Designing a minibinder against a P27 family phage terminase small subunit

The target is a phage terminase small subunit of the P27 family, from bacteria.

Target sequence: MPKPQVTGPKPPKGLSPGAKSWWKKIVSGWELDEAGFLVLETALECFDRMRQAQKIVAKDGITATDRFGQVKVHPAVLVERDAKAGLLRALRAMNLQIEPLNDAIGRPPGS

Starting binder sequence: MSEEEKERLKKKLIKVFREETPYESKFLIELIEAGKDDIEDIYIMALMTFQEDKEIIKLLKKAYREAKQ

Predicted starting complex, target first:
Amino acid sequence: MPKPQVTGPKPPKGLSPGAKSWWKKIVSGWELDEAGFLVLETALECFDRMRQAQKIVAKDGITATDRFGQVKVHPAVLVERDAKAGLLRALRAMNLQIEPLNDAIGRPPGS
Amino acid sequence: MSEEEKERLKKKLIKVFREETPYESKFLIELIEAGKDDIEDIYIMALMTFQEDKEIIKLLKKAYREAKQ
């Protein structure tokens, strides 16, 4: 069953602006089935969690003091690790071609 | 990518992360050195991680093209 070329499903509302831009580029440039759209949503949710955790760690550092005064790994470091693992699994499952992805990410505006 | 191209990409990405990127790139260096993930997947994740940083994206893409040489 052929689909119109230009657009797929709208990006999920909870994604960051950067993740929504990535969603639009992927769905317009790759043919995904229903399973592929679910994987893409998971990938971009992991990406957003990773970015949020990275910002926290950049601000707070990689350690935190617990309620007993002992230095422990910052909880955001653990969130980031789990998000990276999820993102890598999703990337493997989608098996995107690198060359078109290189063109989609980081394209200068107005080029 | 061939195994030779992948090894070149690993070296080039480590250099980019070490010399040009902020704190968060240390995780990417650790992932490469652990050797548990395909370097191509790490490359894609780096593109996604730094997509708003045009200078870093240019360096990442340059490293990829040079590794494929």

All structures and effects described here come from comparing computer predictions, not from measurements.

1. What does T21V+F27W+E40K do to the starting binder, whose F27 rests against target K84, whose E40 meets target I98, and whose T21 has no lasting contact? The modelled interface is about as good as before, so the start remains the running best. The binder shifts, with W27 adding target M50 and K40 hydrogen bonding to target N95, while binder I44 leaves target I98. New contacts alone do not guarantee a gain.

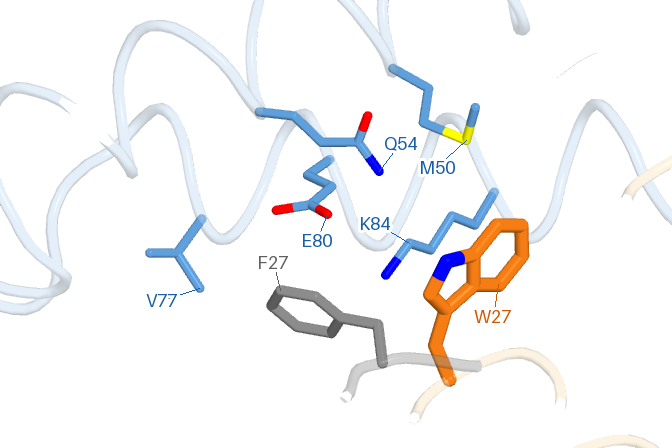
F27W near target M50, Q54 and K84, with the old side chain gray, the new one orange and target residues blue. The close-ups each come from a single predicted structure, whose polar contacts are dashed; the text follows the consensus of the predictions, so the two can differ.

2. How does the start respond to F27W+E40K+K54P, which again replaces the binder residues touching target K84 and I98, along with a lysine that has no steady partner? Computed binding goes up sharply, and this mutant becomes the running best. W27 lies against target M50 and Q54, K40 hydrogen bonds to target N95, and binder L31 and I57 reach target K84 and I105 respectively, though some other contacts go. Proline often suits the beginning of a helix, so P54 may steady the fourth helix. The previous mutant also carried T21V, however, so the credit cannot go to proline alone.

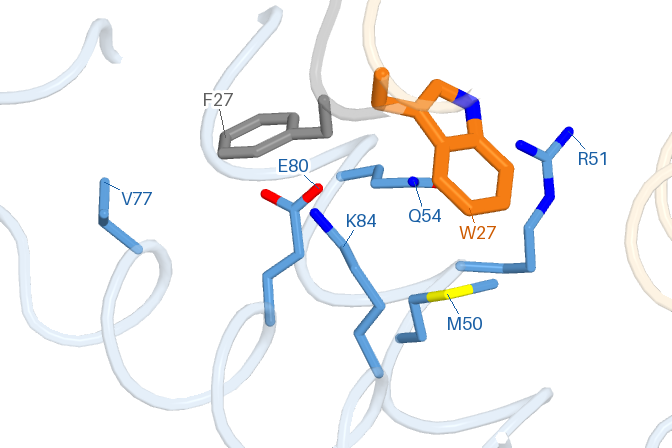
F27W with target M50, R51, Q54 and K84.

3. On the binder, K40 hydrogen bonds to target N95 and Q51 to target G18 and W22, while K36 makes no regular contact. What follows from K36N+K40D+Q51M? The modelled interface deteriorates badly. D40 loses touch with the target, and M51 sits against target G18, W22 and F47 without the glutamine's hydrogen bonds. Losing polar links at both sites is a plausible cause, but their shares cannot be separated.

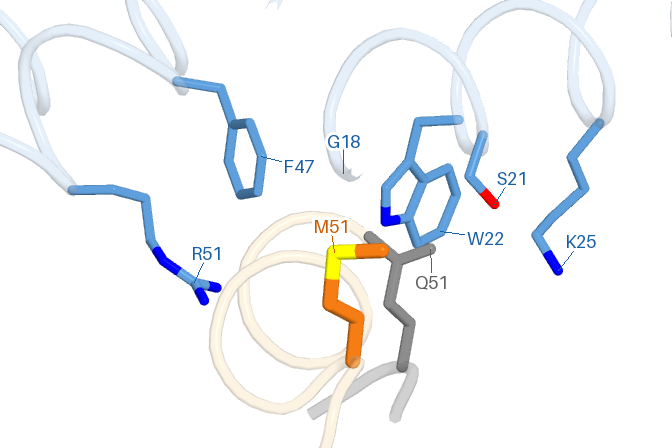
Q51M beside target G18, W22 and F47.

4. Does D53N matter, given that it removes a charge from a binder loop residue with no stable target contact? Computed binding stays about level, and the mutation is not kept. N53 does not engage the target either, and binder I57 slips off target I105. The charge here seems to count for little.

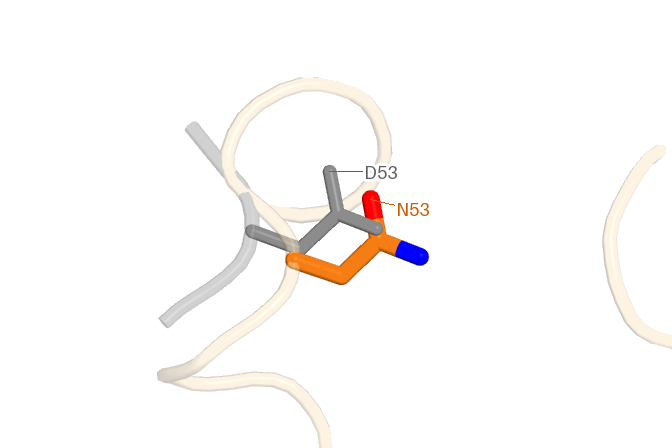
D53N, with no target residue near enough to draw.

5. Binder I44, in the third helix, nestles among target L91, L96, I98 and L101. What happens with its isomer, in I44L? The calculation has no real preference, so I44 stays. L44 keeps target L91 and trades the others for target W22. This hydrophobic patch apparently accepts either branching pattern in a nonpolar side chain of this size.

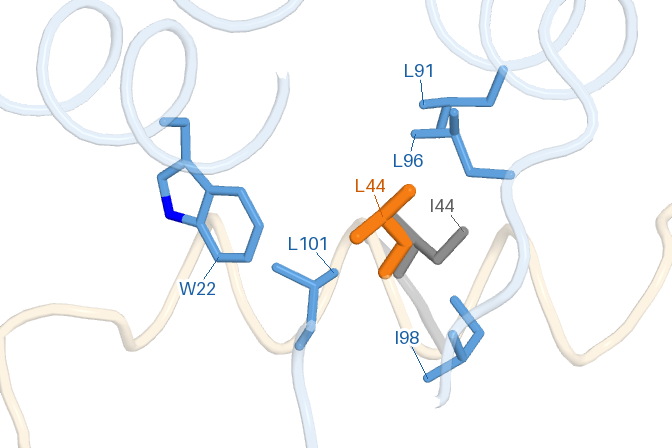
I44L among target W22, L91, L96, I98 and L101.

6. What is the effect of Y64N, at a tyrosine in the binder's fourth helix that covers target I98 and E99 and hydrogen bonds to the latter? It is strongly disfavored by the calculation. N64 still touches I98 and bonds to E99, but no longer packs against E99, and binder Y43 loses its hold on target N102. Since the bond to E99 survives, the ring itself probably matters, both as a surface and as a support for nearby contacts.

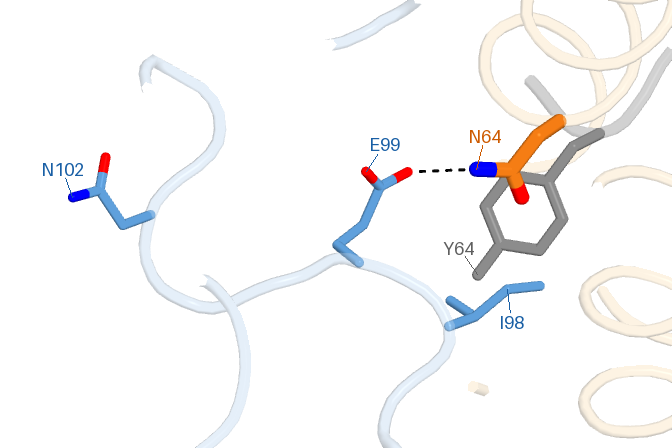
Y64N next to target I98, E99 and N102.

7. Binder Y43 touches target I98 and hydrogen bonds to target N102, binder K61 bonds to the target backbone at N102 and I105, and binder K36 has no steady partner. How does K36Y+Y43Q+K61H fare? Computed binding goes down a long way. Y36 finds target L88 and R92, while Q43 and H61 both leave N102 for target L101, and target P100 enters the interface. This stretch of the target seems to be held in a different, poorer arrangement, though no single mutation can be blamed.

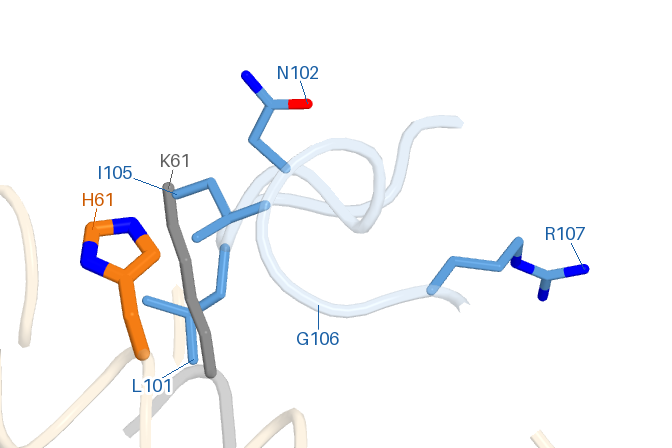
K61H with target L101, N102 and I105.

8. What comes of L31V+D41F+L47E, whose original residues lean on target K84, L91 and W22 respectively? The modelled interface deteriorates greatly. V31 switches to target L88, F41 touches target L91 and R92, and E47 remains by W22. Setting a carboxylate where leucine met an aromatic ring may be costly, but either of the other mutations could contribute.

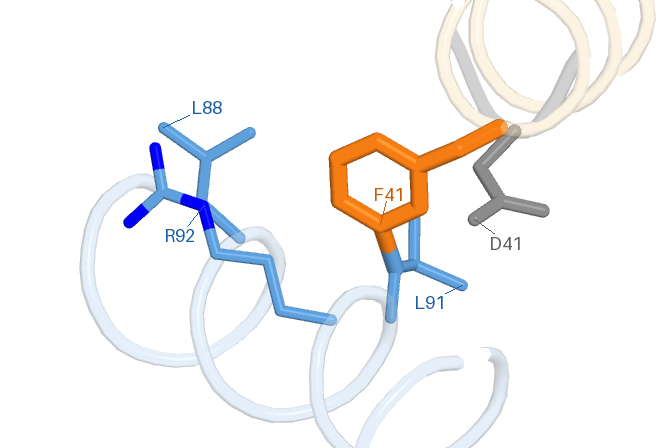
D41F near target L88, L91 and R92, with the old binder overlaid on the new pose.

9. Binder K61 lies along target N102 and I105 and hydrogen bonds to their backbone. What does K61L do? The modelled interface improves, and this mutant takes over as the running best. L61 simply rests against N102, while binder Q51 loses its bond to target W22 and binder I57 parts from I105. The contacts do not explain the gain. Perhaps leucine, a good helix former with less flexibility and no charge to desolvate, is cheaper to place here.

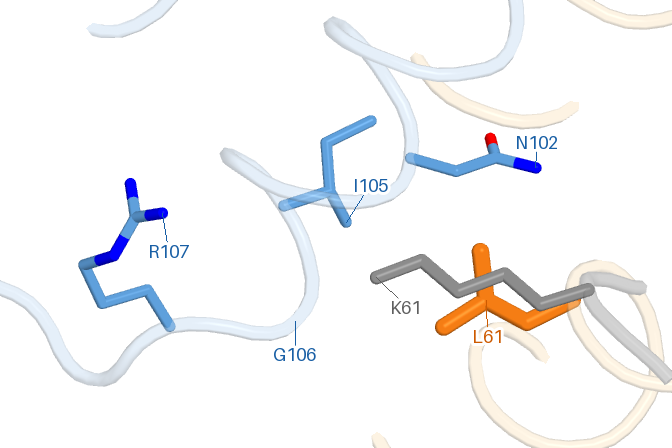
K61L beside target N102, I105 and G106.

10. How does W27L turn out, at a tryptophan in the binder's second helix that spans target M50, Q54 and K84? The calculation disfavors it heavily. The binder can no longer be placed reliably, so there are no new contacts to read. Leucine is hydrophobic too, but probably lacks the reach and flat face that an aromatic ring offers these long side chains.

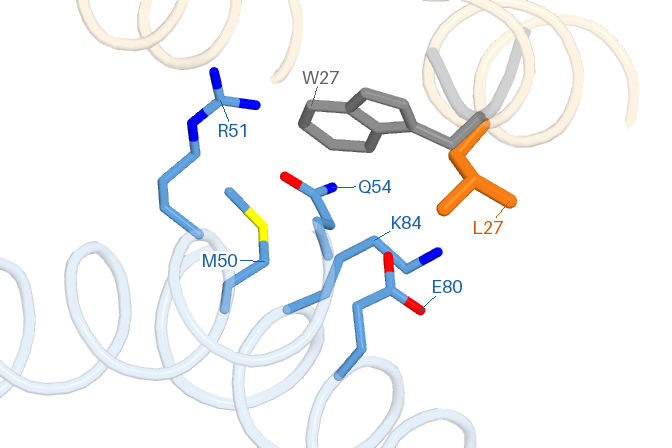
W27L overlaid on the earlier design's pose, near target M50, Q54 and K84.

11. In the binder's third helix, D41 touches target L91, I42 has no consistent contact, and I44 fills the patch formed by target W22, L91, L96, I98 and L101. What about D41I+I42S+I44K? Computed binding goes down steeply, and the prediction settles on no trustworthy arrangement. Burying lysine in a greasy patch that accepted leucine is the likeliest problem, although the mutations are not tested apart.

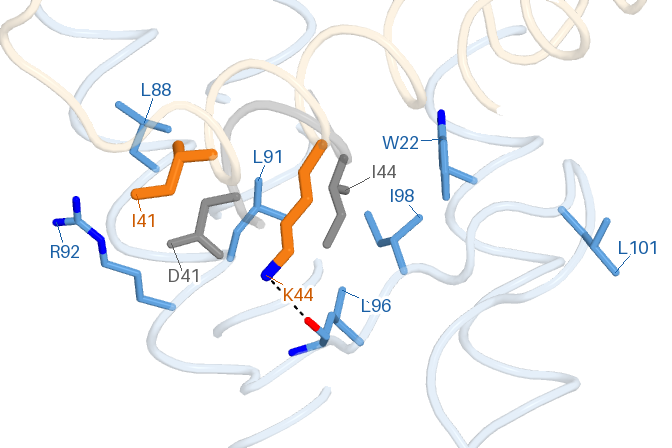
I44K and D41I with target W22, L91, L96, I98 and L101.

12. Binder Q51 now sits in its loop against target G18. What if it becomes tryptophan, in Q51W? The result is a large deterioration of the modelled interface. W51 leaves G18 for target W22, K25 and I105, and binder I44 loses contact with W22. The bulky ring may not fit where glutamine does, and may disturb the packing around W22 by settling elsewhere.

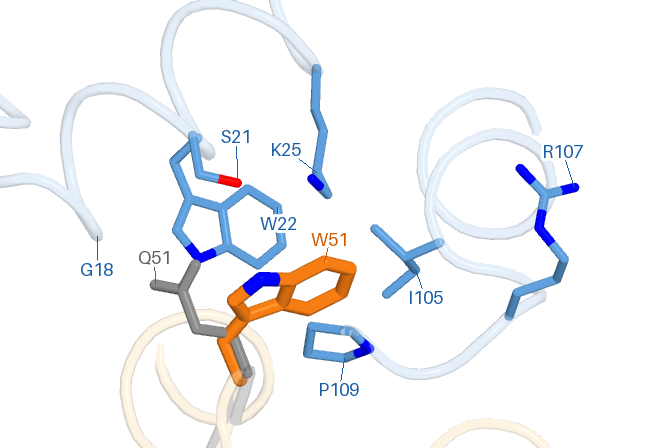
Q51W among target G18, W22, K25 and I105.

13. And how does Q51K behave at that same spot by target G18? It is strongly disfavored by the calculation, which yields no dependable binding geometry. Together with tryptophan, and with methionine in a combined mutant, this suggests that the site prefers a neutral, polar side chain of moderate size.

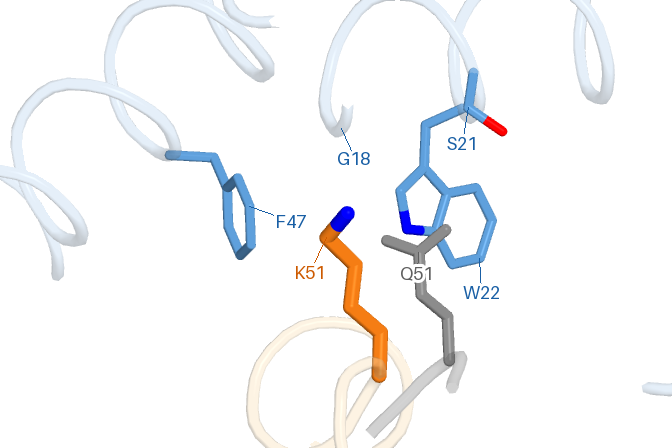
Q51K near target G18, S21, W22 and F47.

14. Binder Y43 and Y64 both touch target I98 and hydrogen bond to target N102 and E99 respectively, while binder L47 meets target W22 and I105. Where does Y43I+L47F+Y64V lead? Computed binding goes down markedly. F47 adds target L101, but I43 and V64 retain only I98, and binder I44 comes away from W22. Losing the tyrosines' rings and hydroxyls is a likely cause, in line with Y64N, though crowding by F47 is also possible.

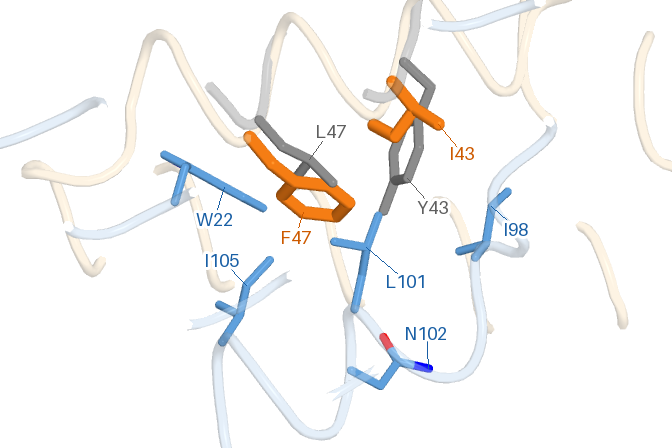
L47F and Y43I with target W22, I98, L101, N102 and I105.

15. What results from L31K+M45R+L61M, where L31 contacts target K84 and L88, M45 target L87 and L88, and L61 target N102? The modelled interface deteriorates severely, leaving the binder's position uncertain. The new positive charges would face target leucines and K84, which is probably a poor match. The part played by M61 is unknown.

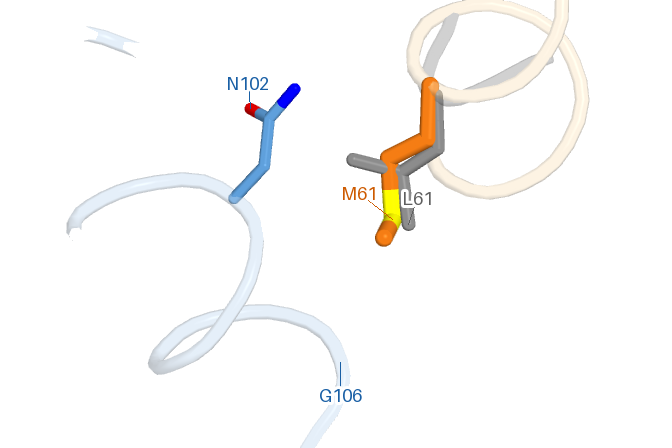
L61M superimposed on the earlier design's pose, by target N102 and G106.

16. What does W27V do to the binder's contact with target M50, Q54 and K84? Computed binding goes far down, and no credible complex emerges. Valine is shorter than leucine and less comfortable in a helix. Both single mutations point to a need for a broad aromatic side chain here.

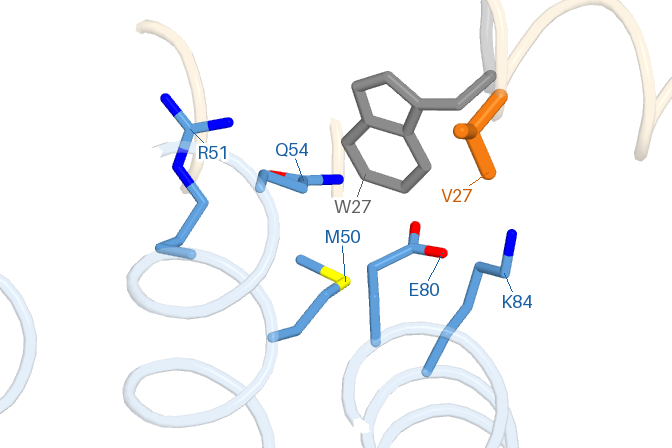
W27V placed on the earlier design's pose, with target M50, Q54 and K84.

17. Binder M48 presses against target W22 and F47, and binder Y43 and Y64 together engage target I98, E99 and N102. How is Y43K+M48V+Y64T judged? The calculation disfavors it by a wide margin and cannot seat the binder with any certainty. Both rings are gone, and valine may not reach as far as methionine, so several losses probably combine.

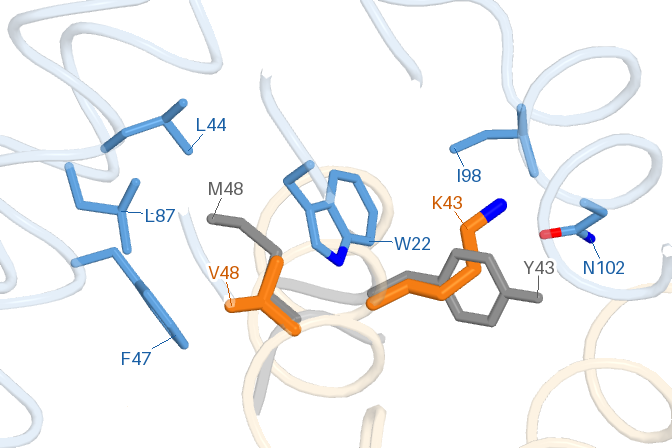
M48V and Y43K overlaid on the earlier design's pose, near target W22, F47, I98 and N102.

18. What happens with L28F+D41I+M48H, given that L28 has no lasting target contact, D41 meets target L91, and M48 meets target W22 and F47? The modelled interface deteriorates sharply, with no reliable placement to inspect. Histidine may be too polar and rigid for the aromatic site that methionine occupies. D41I also appears in an earlier disfavored mutant, so it remains a suspect as well.

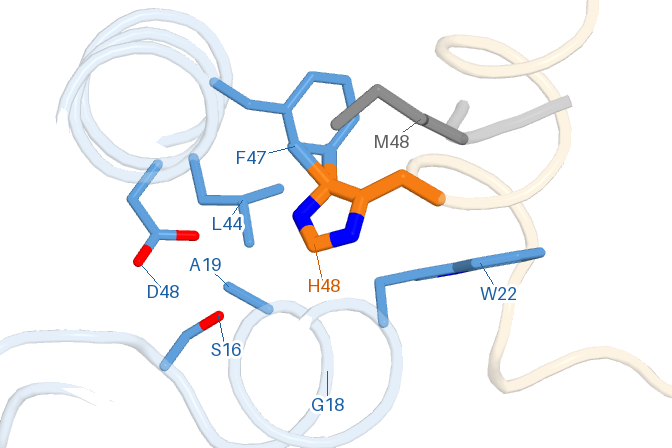
M48H beside target G18, W22, L44 and F47.

19. Binder D38 only grazes target R92, binder I42 has no steady partner, and binder L47 lies against target W22 and I105. What does D38Y+I42M+L47S bring? Computed binding goes down substantially, and the way the two chains meet is left unresolved. Serine would remove most of the nonpolar surface at binder position 47, a plausible cause that this combination cannot establish.

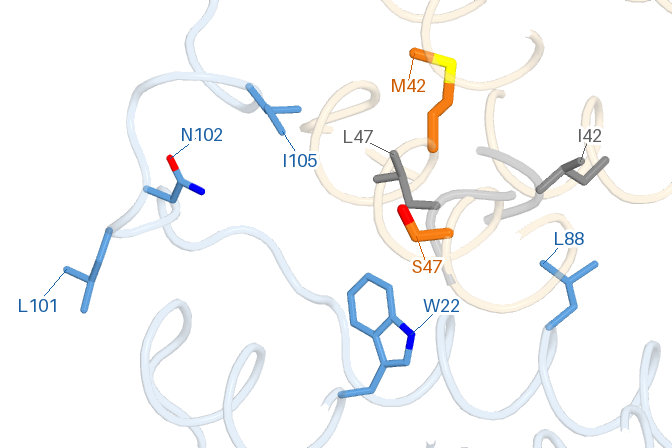
L47S and I42M with target W22, L88, L101 and I105.

The best design overall is the ninth mutant, which carries F27W+E40K+K54P+K61L relative to the start. Its interface is predicted with confidence, and its computed binding is far above that of the starting binder.

Final binder sequence: MSEEEKERLKKKLIKVFREETPYESKWLIELIEAGKDDIKDIYIMALMTFQEDPEIIKLLLKAYREAKQ

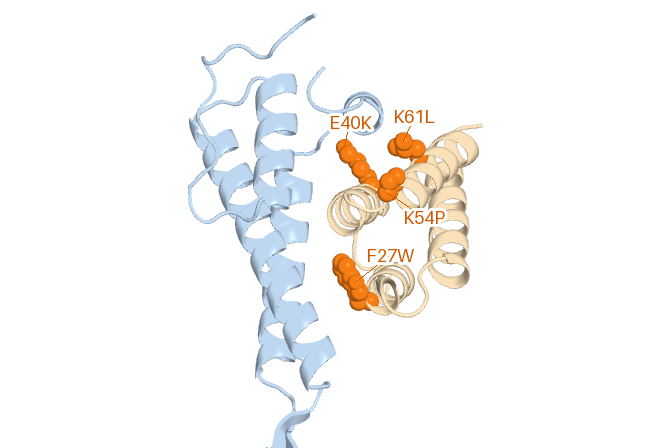
The whole final complex, with the target pale blue, the binder pale orange and side chains that differ from the start as orange spheres.

The predictions favor a binder that lays a nonpolar helical face across this target's hydrophobic surface. Binder I44 sits among target W22, L91, L96, I98 and L101, and leucine serves about equally there. Around it, binder M45 covers target L87 and L88, binder L47 meets target W22 and I105, and binder M48 reaches target W22 and F47. Mutants that put charged or polar residues on this face are all strongly disfavored, although each carries other mutations too.

Aromatic residues are favored on either side of that face. Single mutations support a large ring at binder position 27, against target M50, Q54 and K84, and tyrosine at binder position 64, against target I98 and E99. Combined mutants suggest the same for binder Y43, which hydrogen bonds to target N102. At the edges, the calculation prefers glutamine at binder position 51, beside target G18, and leucine over lysine at binder position 61. Binder K40, bonding to target N95, and P54, opening the fourth helix, are supported only as part of a combination.

The predictions argue against shrinking the aromatic residues, adding charge to the nonpolar face, or placing bulk or a positive charge beside target G18. They also caution against judging a mutation by its contacts alone, since a design can lose hydrogen bonds and still improve in computed binding.